The binder covered an exposed strand near the N terminus of RatA, the ribosome association toxin of Candidatus Erwinia haradaeae, along with the lysine-rich helical face beside it. Every structure and binding effect described here is a computational prediction, with nothing measured.

Target sequence: MNKISCSLCVPFSATKMYALVNDIDSYPKFLSGCISSRVLDSNPIQIIAAMDIFTVGIMRQTLVTRNILTRNHSIHIQLLQGPFRQLNGIWNFSAQAPETCQITFHLHVEFNHIFMELAFNRICKKLSSNLLKAFSQRASEVYAV

Starting binder, an 87-residue minibinder: NKPLILGIKTYLEKERNGKLVEINEEVVYIDKGKGTKVLKAKERTIIKSKDGVKEVIFDKEVKNMTEEELDEELDEVQDKVDEILDE

The binder's first strand paired with target K3, S5 and S7 through backbone hydrogen bonds, while its L6 and I8 lay against target L8 and K133. Acidic residues on the binder's helix formed salt bridges with target R122, K126 and K133. Each round placed substitutions in the baseline, meaning the best binder up to that point.

In round 1, the interaction made by the L4I, Y11R variant was predicted to lose strength against the baseline. Binder L4 had rested on target P11 and S136, whereas isoleucine only grazed target S140. Binder R11 kept the backbone bond to target S5. The lost packing may have mattered, though neither substitution was tested alone.

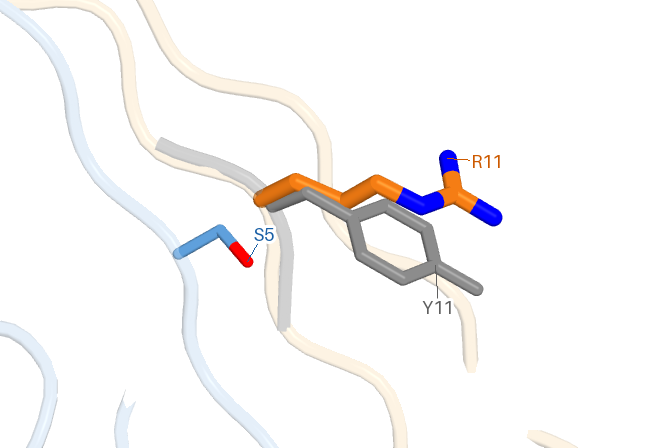
Y11R beside target S5, with the old side chain gray, the new one orange and target residues blue. Throughout, dashed lines are the polar contacts of just the one model drawn; the description keeps to bonds found in a majority of the models.

Round 2 introduced R16G and D31G, and predicted recognition of the target continued essentially unaltered. The binder gave up a faint contact with target L118 and the hydrogen bond from its D31 to target Q137. New bonds from binder E15 to target M1 and binder K32 to target S140 may have compensated.

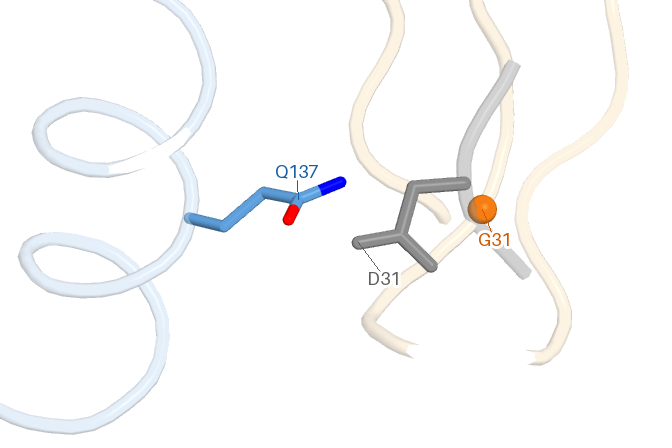
D31G beside target Q137.

For I8R with Y29Q in round 3, predicted affinity was severely compromised. The variant could not be placed reliably, so its contacts are unknown. Binder I8 had sat among target L8, L132 and K133, with binder Y29 also against K133. Arginine plausibly suited this greasy, lysine-flanked patch badly, but losing the tyrosine could have contributed too.

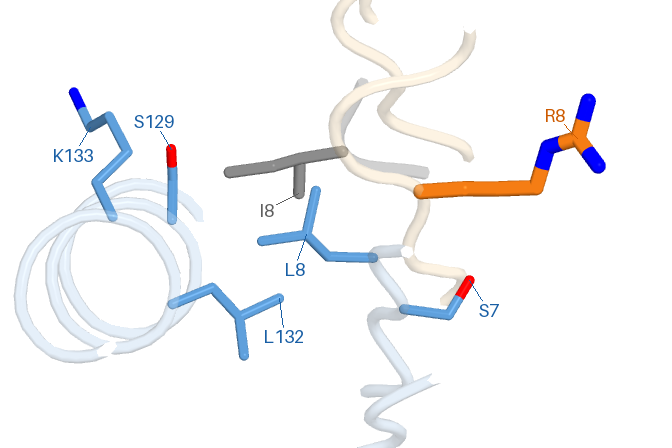
I8R laid onto the earlier design's pose, with target S7, L8, S129, L132 and K133.

With K9R and Y29W installed in round 4, the binder was predicted to be far inferior. Binder R9 preserved the backbone bond to target S7, but tryptophan lost the tyrosine's hold on target K133, and hydrogen bonds from binder D31 and T36 to target Q137 disappeared. The larger ring may have unsettled this end of the interface.

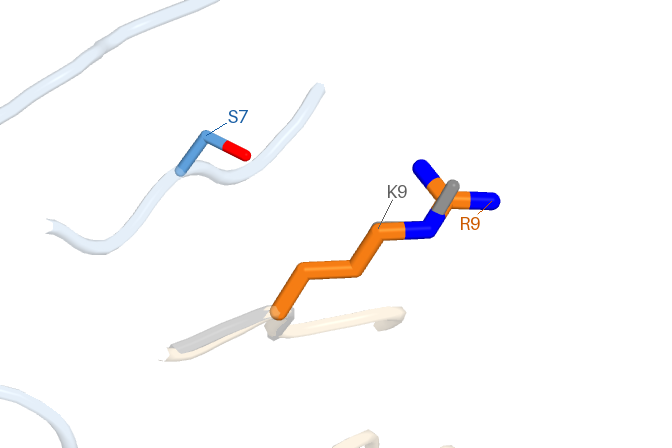
K9R beside target S7.

Carrying L4I and Q78D, the round 5 binder was impaired in predicted binding. Isoleucine again lost target P11 and S136. Binder D78 stayed against target R122 and gained a salt bridge to target K125, but binder E25 lost its own bridge to that lysine, so the new charge pair may merely have replaced an old one.

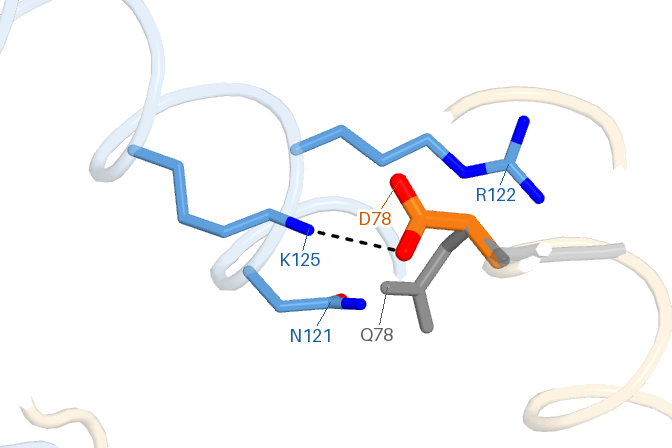
Q78D with target N121, R122 and K125.

Against the baseline, K14Y and D31Q in round 6 were predicted to make a better binder. At binder position 14, tyrosine gave up a hydrogen bond to the backbone of target E117 and lay against target F120 and N121. Binder Q31, longer than aspartate and able to donate hydrogen bonds, reached target S136 and the K133 backbone while staying against Q137. Either could explain the gain, and both were carried forward.

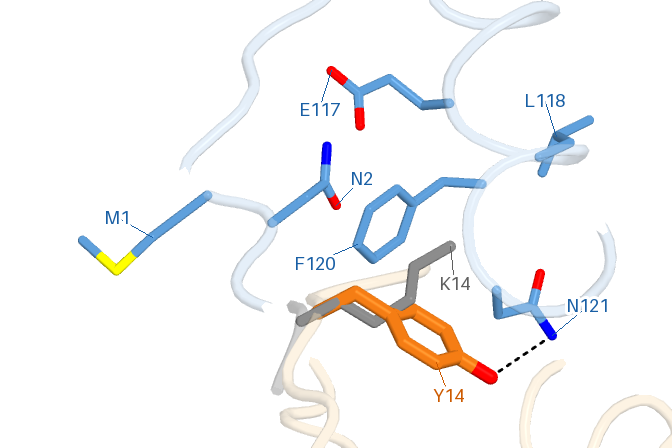
K14Y with target M1, N2, E117, L118, F120 and N121.

In round 7, the L12F, Q78H variant roughly kept the baseline's predicted strength. Binder F12 extended the leucine's contacts to target N2 and C124, and binder H78 exchanged a hydrogen bond with target N121 for one with K125. Meanwhile binder Y14 lost target F120, suggesting that the extra bulk mostly redistributed the packing.

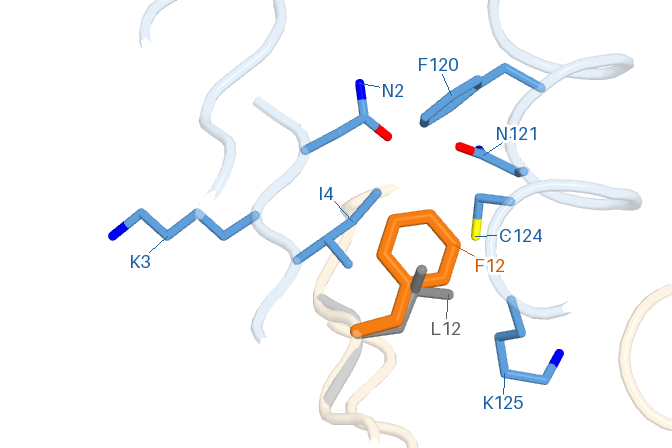
L12F with target N2, I4, F120, N121, C124 and K125.

Round 8 brought G7N and E25Y, and predicted recognition improved. Binder position 7 only brushed the target strand, before and after. Binder Y25 gave up the salt bridge to target K125 but still lay against it, as an aromatic ring can along a lysine's hydrocarbon stem. Binder I8 gained target S129, and binder T10 bonded to target S128, perhaps reflecting a better seating of the strand. The pair joined the baseline, their separate contributions unknown.

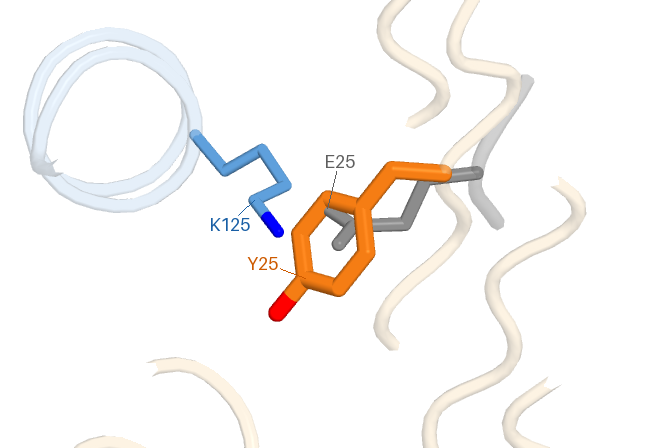
E25Y beside target K125.

For L12D with Y14S in round 9, predicted affinity was about unaltered. Binder D12 retained the leucine's contacts with target I4 and C124 and added a hydrogen bond to N2. Binder S14 kept target N2 but lost N121. The new bond may have offset the smaller contact surface.

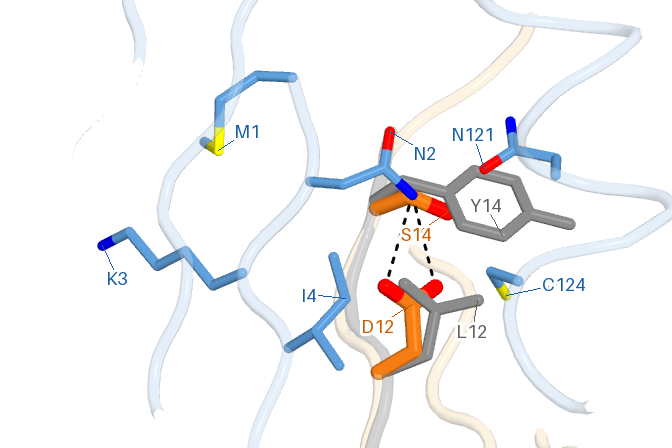
L12D and Y14S with target M1, N2, I4, N121 and C124.

With Y14K and Q31D installed in round 10, the binder was modelled as inferior. Binder K14 lost target N2, and binder D31 traded hydrogen bonds with target S136 and S140 for one with Q137. Restoring both starting residues supported the value of the round 6 pair without separating its members.

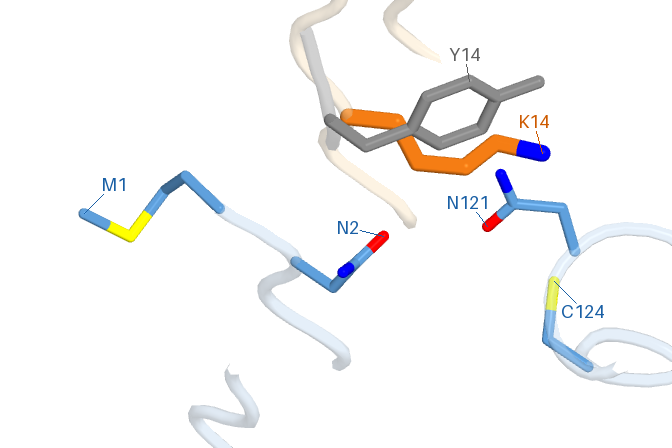
Y14K with target M1, N2, N121 and C124.

Carrying E13L and R16H, the round 11 binder was essentially unchanged in predicted binding. Binder L13 stopped leaning on target K3 but kept the backbone bond to it, which needs no particular side chain. Binder H16 touched target L118 as the arginine had.

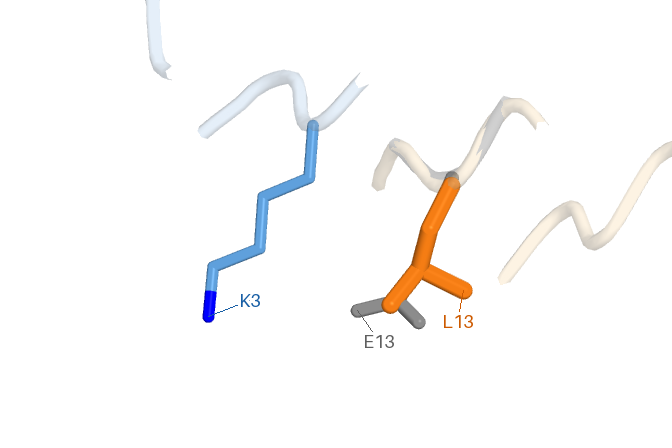
E13L beside target K3.

Y14Q and V27N in round 12 were predicted to leave a poorer binder than the baseline. Binder Q14 formed hydrogen bonds with target N2, N121 and the E117 backbone, while binder position 27 remained marginal to target S129. These contacts do not explain the decline. Asparagine favors strands less than valine does, which is one possible cause.

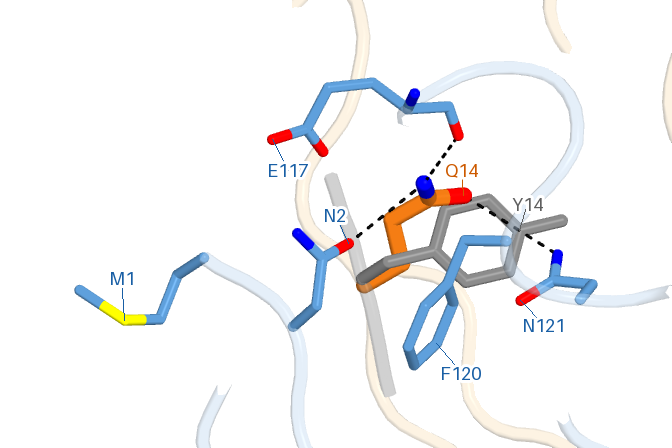
Y14Q with target N2, E117, F120 and N121.

In round 13, the interaction made by the L4R, I8Q variant lost predicted strength. Binder R4 kept target P11 and added a hydrogen bond to S140. Binder Q8 bonded to the backbone of target S128 but let go of L8 and K133, and binder L6 lost target K133 and S136. The polar gains probably could not repay that hydrophobic packing.

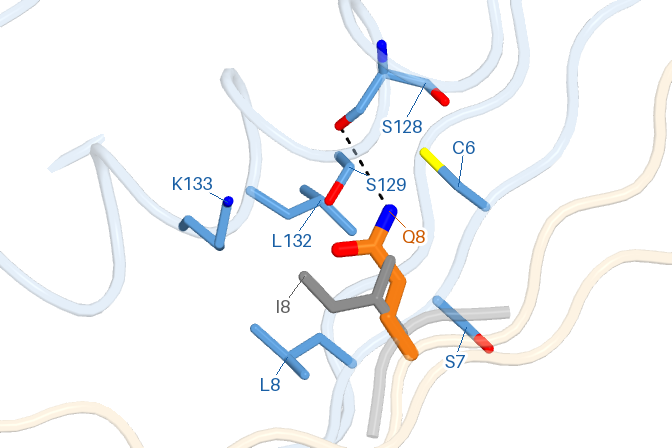
I8Q with target L8, S128, S129, L132 and K133.

Round 14 tried N1Q and E13Q, and predicted recognition stayed much the same. The binder's first residue lost a fleeting contact with target V145, and binder Q13 preserved the backbone bond to target K3. Again, the charge at binder position 13 seemed dispensable.

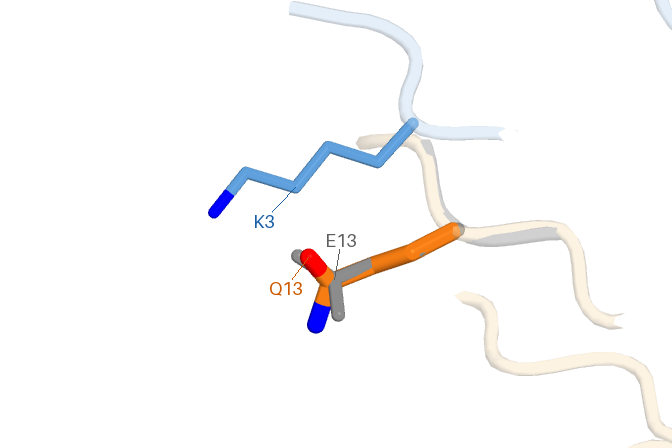
E13Q beside target K3.

For L4I with E67D in round 15, predicted affinity was effectively unaltered. This time binder I4 held target P11 and also reached F12, while the shorter binder D67 still bridged to target K133. Isoleucine thus appeared acceptable in a setting where the proline contact survived.

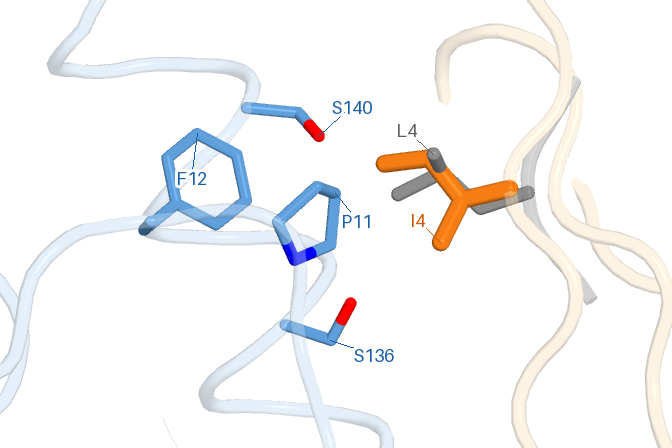
L4I with target P11, F12, S136 and S140.

With E13F and Q31Y installed in round 16, the binder was predicted to be roughly equivalent. Binder F13 kept the backbone bond to target K3 and reached M1. Binder Y31 stayed against target Q137 but lacked the glutamine's bonds to S136 and S140, suggesting that these were replaceable.

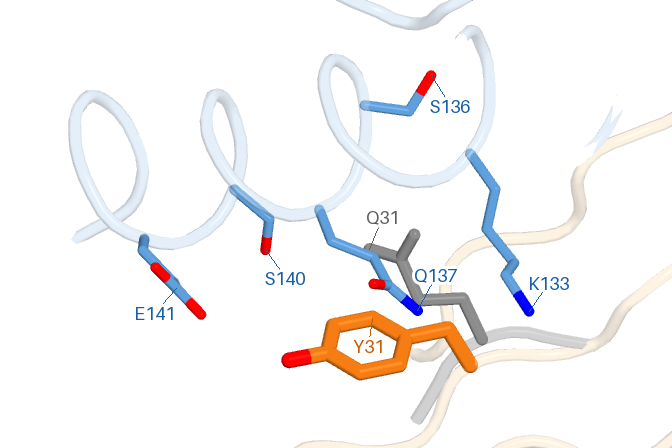
Q31Y with target K133, S136, Q137, S140 and E141.

Carrying N7Y and Q31T, the round 17 binder was about unchanged in predicted binding. Binder Y7 remained peripheral to target S7 and L8. Binder T31 lost the bonds to both target serines but nestled against K133 and Q137, and binder Y29 gained a possibly compensating bond to target S129.

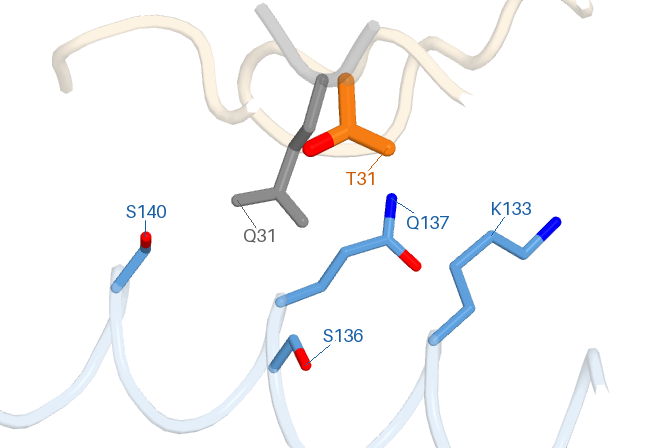
Q31T with target K133, S136, Q137 and S140.

The best design overall was the one from round 8, carrying G7N, K14Y, E25Y and D31Q. It was predicted to bind far better than the start, with a confidently modelled interface.

Final binder: NKPLILNIKTYLEYERNGKLVEINYEVVYIQKGKGTKVLKAKERTIIKSKDGVKEVIFDKEVKNMTEEELDEELDEVQDKVDEILDE

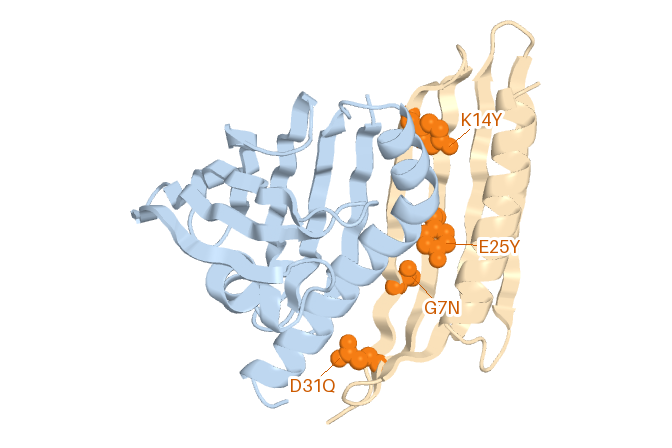
The final complex, with the target pale blue, the binder pale orange and side chains that differ from the start as orange spheres.

For this target, the predictions favor a strand whose backbone pairs with target K3, S5 and S7 through binder positions 13, 11 and 9. They favor hydrophobic residues at binder positions 6 and 8 against target L8, L132 and K133, a side chain at 4 that stays on target P11, and tyrosine at 29 against target K133. Acids on the binder's helix consistently met target R122 and K133, though their removal was never tested.

The predicted gains came in pairs: binder Y14 near target N121 with Q31 near target Q137, and binder Y25 against target K125 with N7. Binder positions 7, 12, 13, 16 and 31 accepted varied side chains in the combinations tried. The predictions argue against polar or charged residues at binder position 8, replacing binder Y29, or restoring K14 and D31 together, with the caveat that every substitution came with a partner. Extra hydrogen bonds or salt bridges did not ensure better predicted binding, especially where existing packing was lost.